Student: The target is a DUF1844 domain-containing protein from an Actinomycetes bacterium, and the binder is a 66-residue minibinder.

Target sequence: MTNIEETPQDEPFADGDEVDALRRELADADPGVVISNHCYGLFELAAVYLSEMPPRLNAAQVAIDALAALVETMGDRLGEAQVPLNEALAQLRLAWVQLSAVPSPDPKSGAATEGTSEVAPD

Starting binder: QRRRRRSRFLRARIRRRLLRIAIILLRAARGGGEERSRPLGRLADFVVDQIEELEEEEEAEEEEEA

Where do they meet?

Tutor: The binder's two helices lie across a largely helical site that includes target Tyr40, Phe43, Glu44, Gln91 and Gln98. Every structure and binding outcome here is a computer prediction, not a measurement.

Student: With the starting binder as the template, tell me whether A28R+R42D affects binding.

Tutor: It seems to: predicted binding weakens. Binder Arg28 adds a hydrogen bond to the backbone of target Ser51, but Asp42 loses arginine's bond to target Gln98. Binder Leu25 also leaves target Ala47. Either mutation could be responsible.

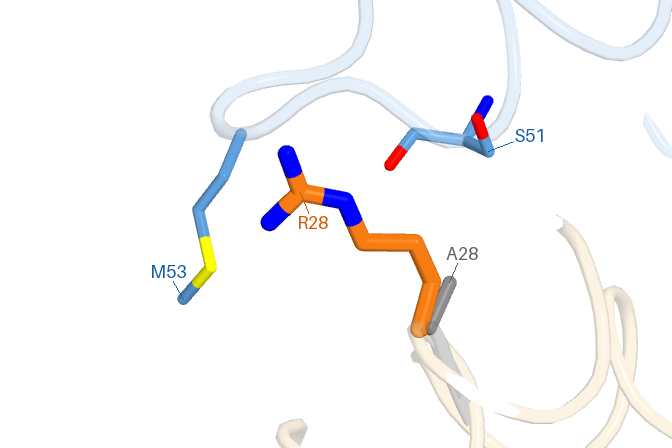
A28R near target Ser51 and Met53, with the old side chain gray, the new one orange and target residues blue. Here and below, any dashes link polar atoms that lie close in one sampled model; a bond that most other predictions lack is treated as absent in the text.

Student: Is the binder improved by R6Y+R17M+R20H?

Tutor: It appears not; predicted binding hardly changes. Both salt bridges to target Glu44 go, but binder His20 hydrogen-bonds to it, Met17 lies against target Asn37 and Tyr40, and Tyr6 meets target Asp28. These contacts may compensate.

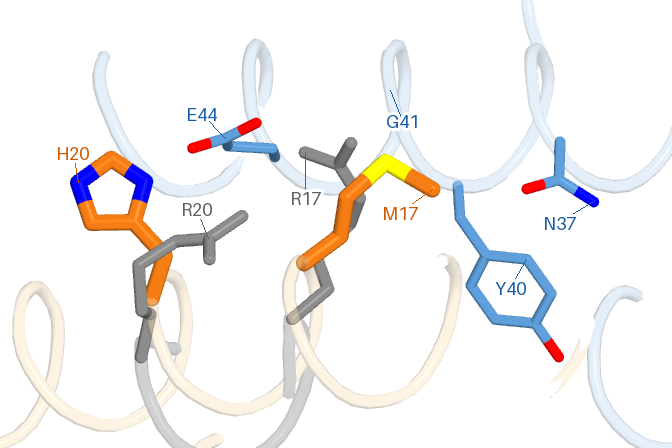
R17M and R20H with target Asn37, Tyr40, Gly41 and Glu44.

Student: Does R13F+R20E+I21S sacrifice binding strength?

Tutor: Yes, predicted strength falls. Binder Glu20 puts a negative charge beside target Glu44, replacing a salt bridge, and small, polar Ser21 gives up most of isoleucine's contact with target Phe43 and Glu44. Both plausibly hurt. Binder position 13 only grazes target Asn37 either way.

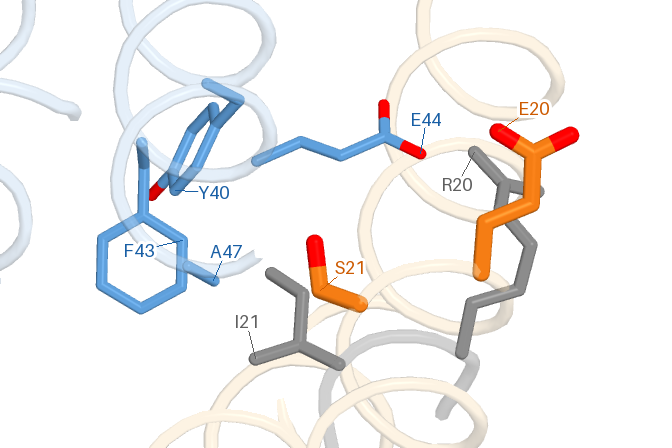
I21S and R20E with target Tyr40, Phe43, Glu44 and Ala47.

Student: How would A28Q+L40H change the interaction?

Tutor: It is predicted to weaken it. Binder Gln28 and His40 hydrogen-bond to the backbone of target Ser51 and Leu50 respectively, while binder Arg36 loses its own backbone bonds nearby. The new polar groups may merely displace existing partners.

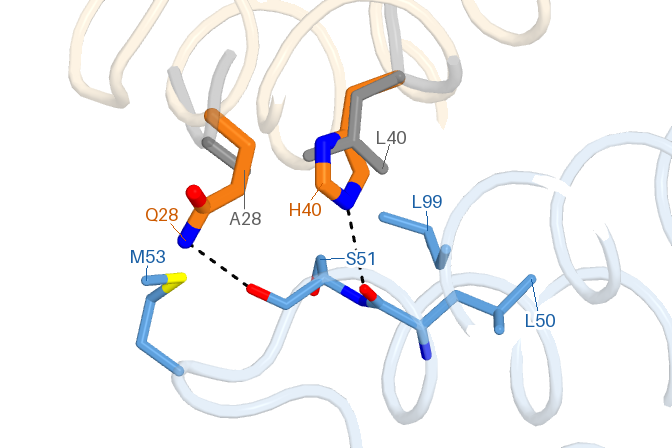
L40H and A28Q with target Leu50, Ser51, Met53 and Leu99.

Student: Is R17L+I24N+L43M favourable or unfavourable for binding?

Tutor: Strongly unfavourable, by prediction, and the binder sits differently. Its residue 17 leaves target Tyr40 and Glu44 for Gln98 and Leu99. Binder Asn24 bonds to target Gln91, while Met43 keeps target Phe43 but trades Gln91 for Tyr40, Pro84 and Ala88. Such a rearrangement obscures each mutation's part.

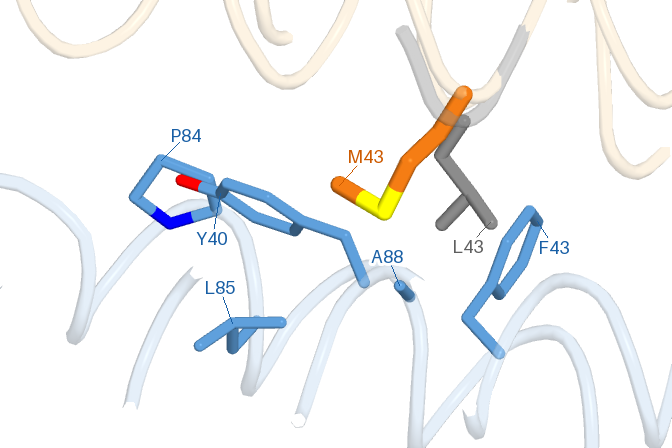
L43M with target Tyr40, Phe43, Pro84, Leu85 and Ala88, the old binder overlaid on the new pose.

Student: Would you label R13A+R42K a gain, a loss or neutral?

Tutor: Neutral, as modelled. Binder Ala13 brushes target Asn37 just as arginine does. Lys42 drops the hydrogen bond to target Gln98, which suggests that bond is dispensable.

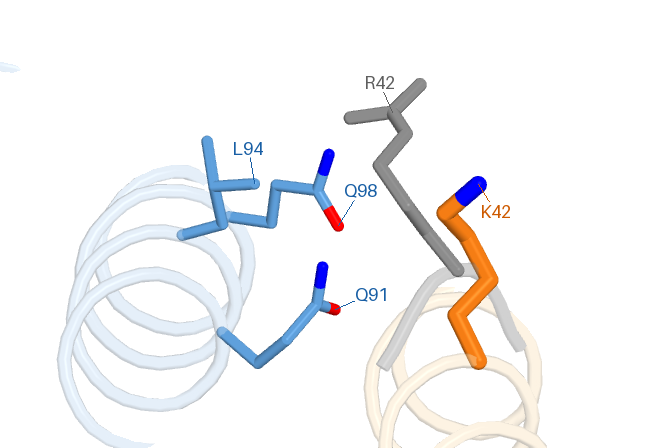
R42K with target Gln91, Leu94 and Gln98.

Student: Tell me whether I14A+R36S+F46Y affects binding.

Tutor: It seems to: computed binding weakens. Binder Ala14 still meets target Tyr40, but offers less nonpolar surface. Ser36 loses arginine's bonds to the backbone of target Ser51 and Glu52. Binder Tyr46 bonds to the backbone of target Pro84 and Ala88 but leaves target Phe43. Thinner hydrophobic packing is one possible cause.

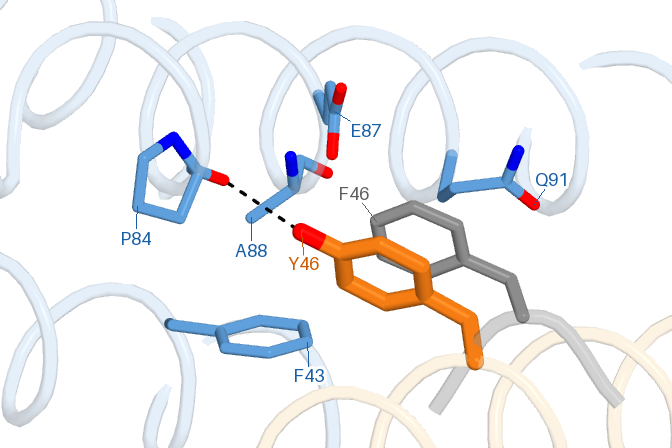
F46Y with target Phe43, Pro84, Glu87, Ala88 and Gln91.

Student: Is the binder improved by R6E+L43H?

Tutor: It appears not; predicted binding is far worse, and no reliable pose emerges. In the template, binder Arg6 skims target Asp28, while Leu43 rests against target Phe43 and Gln91. Polar histidine may suit that spot poorly, and glutamate may repel the aspartate, but there are no new contacts to confirm either.

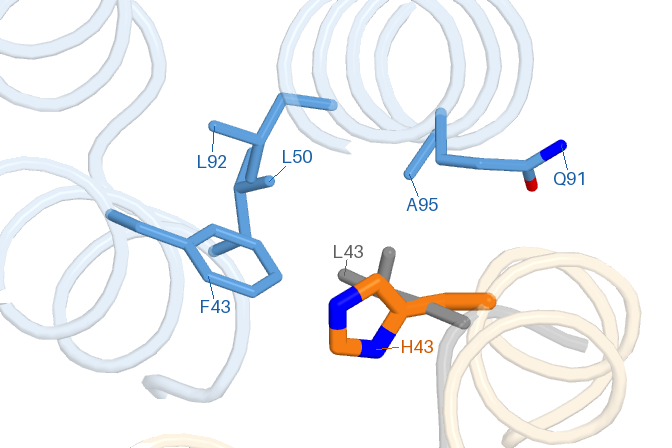
L43H placed on the earlier pose, with target Phe43, Leu50, Gln91, Leu92 and Ala95.

Student: Does R13Y+I14E sacrifice binding strength?

Tutor: Yes, the prediction is weaker binding. Binder Tyr13 gains contact with target Asn37, but Glu14 scarcely reaches target Tyr40, where isoleucine fits closely. Binder Leu10 and Leu18 also lose target Val33 and Phe43 respectively. A charge on this hydrophobic face probably loosens the first helix.

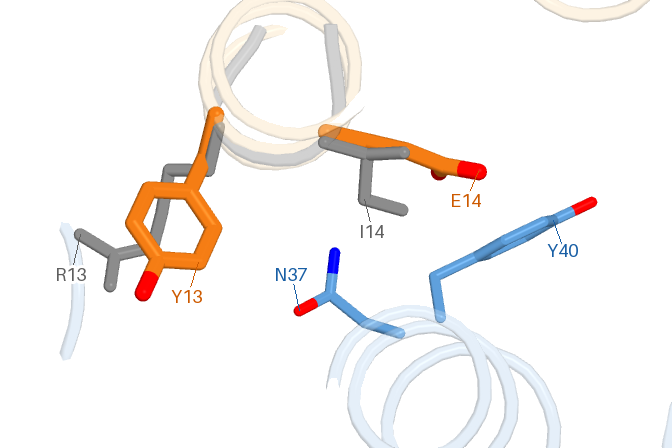
I14E and R13Y with target Asn37 and Tyr40, the old binder overlaid on the new pose.

Student: How would S7N+R42Y change the interaction?

Tutor: It is expected to leave it about the same. Binder Asn7 comes just within reach of target Val33, and Tyr42 makes no lasting contact. Again the bond from binder position 42 to target Gln98 looks expendable.

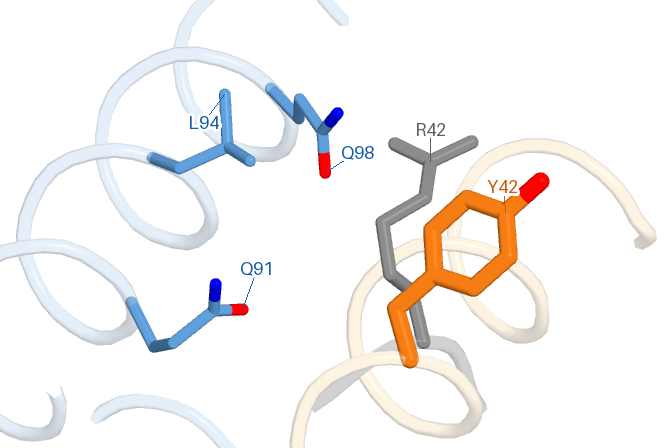
R42Y with target Gln91, Leu94 and Gln98.

Student: Is R17M+I21W+L40A favourable or unfavourable?

Tutor: Very unfavourable in the prediction, with no dependable pose. R17M is tolerated in an earlier mutant, so suspicion leans toward the others. Tryptophan may crowd target Phe43 and Glu44, where binder Ile21 sits, and alanine may leave a gap where binder Leu40 meets target Leu50 and Ser51.

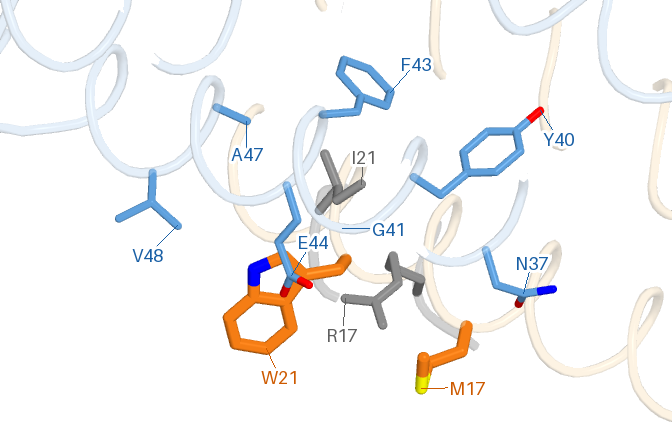
I21W and R17M placed on the earlier pose, with target Asn37, Tyr40, Gly41, Phe43, Glu44, Ala47 and Val48.

Student: Is L10I+Q50E a gain, a loss or neutral?

Tutor: A predicted gain, and this mutant becomes the template. Binder Leu10 contacts only target Val33, whereas Ile10 also reaches Val34 and Asn37. Binder Glu50 stays against target Pro84, but loses the backbone hydrogen bond and approaches the like-charged target Glu87. The broader packing at position 10 is the likelier help, though neither mutation appears alone.

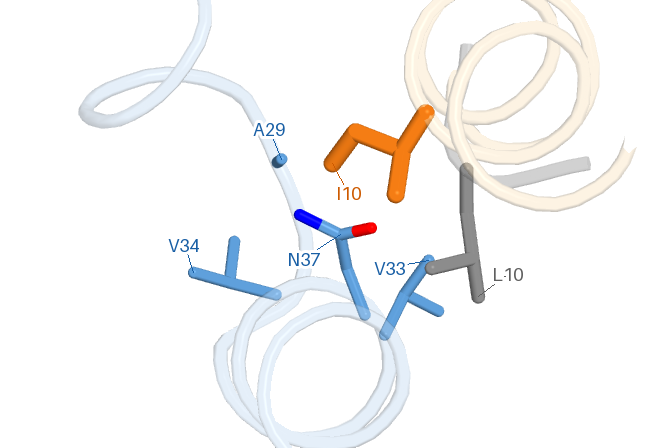
L10I with target Ala29, Val33, Val34 and Asn37, the old binder overlaid on the new pose.

Student: Tell me whether G32S+E53R affects binding.

Tutor: It doesn't appear to, in the prediction. Binder Ser32, in the loop, stays at the fringe of target Met53, and Arg53 only brushes target Tyr40, Glu80 and Pro84. A salt bridge appears between binder Arg13 and target Glu25, while binder Leu40 loses target Leu50. The template stays.

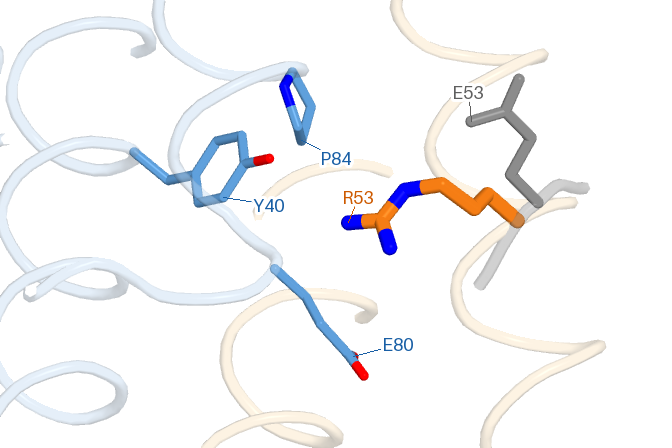
E53R with target Tyr40, Glu80 and Pro84.

Student: Is the binder improved by R6A+R36A+P39T?

Tutor: It appears so: predicted binding strengthens, making this the template. The pose shifts. Binder Ala6 extends its contact from target Asp28 to Glu25 and Ala29. Ala36 gives up arginine's backbone bonds and nestles against target Gln98 and Leu99. Thr39 hydrogen-bonds to target Gln98, as proline's side chain cannot, and meets Leu94 and Ala95. Binder Ile24 and Leu25 gain target Ala47 and Phe43 respectively. Shorter side chains may let the helices settle closer, but the credit belongs to the set.

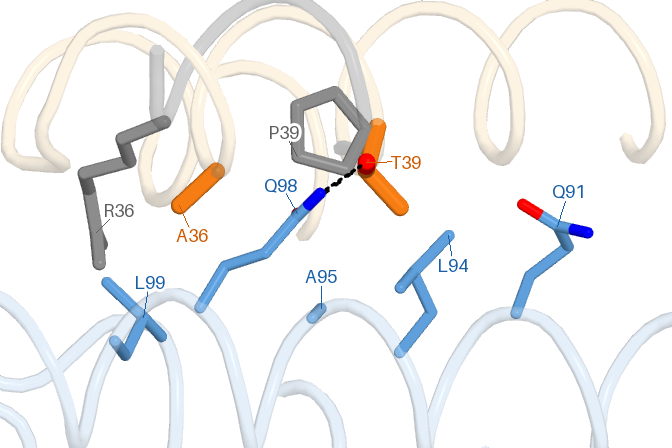
R36A and P39T with target Gln91, Leu94, Ala95, Gln98 and Leu99, the old binder overlaid on the new pose.

Student: Does I14Y+R20Y sacrifice binding strength?

Tutor: Yes, a great deal of predicted strength. Binder Tyr14 keeps target Tyr40 but loses Asn37, and Tyr20 abandons the salt bridge to target Glu44 with nothing in its place. Binder Arg17 also leaves target Tyr40. The rings may be too bulky for this face.

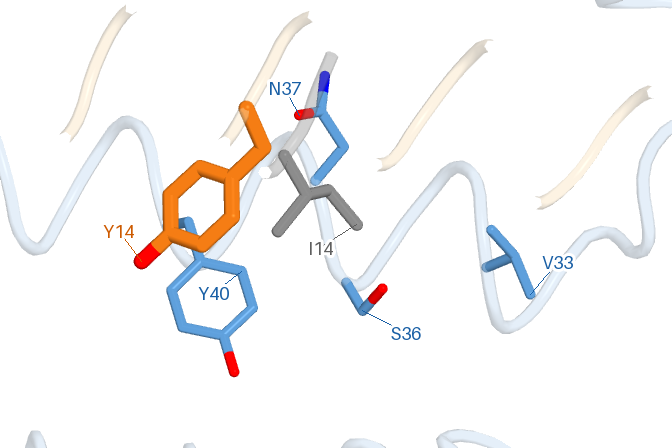
I14Y with target Val33, Ser36, Asn37 and Tyr40.

Student: How would R3K+R13K+L25R change the interaction?

Tutor: It is predicted to weaken it sharply. Binder Lys3 loses arginine's contact with target Asp30, while Lys13 gains a closer one with target Asn37. Binder Arg25 forfeits leucine's hold on target Phe43 and Ala47. Putting a charge at that nonpolar patch is the most plausible culprit.

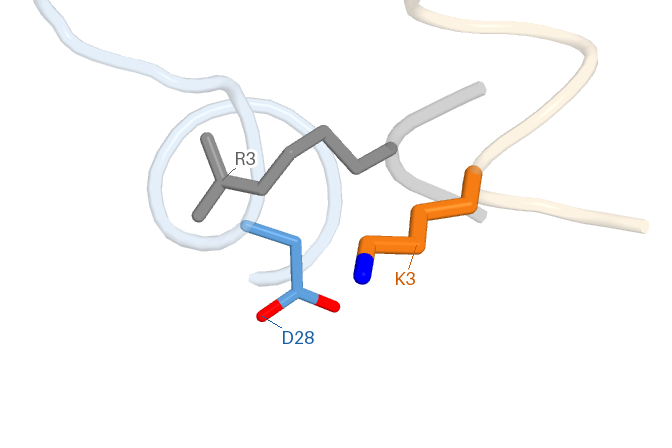
R3K with target Asp28, the old binder overlaid on the new pose.

Student: Which design is best overall?

Tutor: The template carrying R6A+L10I+R36A+P39T+Q50E, which has a confidently modelled interface and is predicted to bind far better than the start.

Final binder: QRRRRASRFIRARIRRRLLRIAIILLRAARGGGEEASRTLGRLADFVVDEIEELEEEEEAEEEEEA

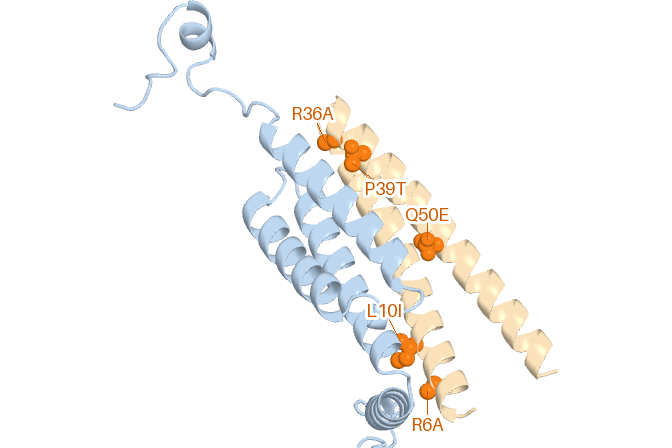
The final complex, with the target pale blue, the binder pale orange and side chains that differ from the start as orange spheres.

Student: So what does this target want from a binder?

Tutor: The predictions favor medium-sized hydrophobic side chains at the centre: binder Ile10 on target Val33, Ile14 and Leu18 on target Tyr40, and Ile21, Leu25, Leu43 and Val47 around target Phe43. Target Glu44 suits a positive or hydrogen-bonding partner, supplied by binder Arg17 and Arg20. At the edges, the favored combination is alanine at binder positions 6 and 36 with threonine at 39, bonding to target Gln98. Binder positions 13 and 42 look fairly permissive.

Because the mutations come in groups, the warnings are inferences. The predictions argue against charged, polar or oversized residues in the hydrophobic centre, shrinking its side chains, placing an acid beside target Glu44, and lengthening binder position 28 for an extra hydrogen bond.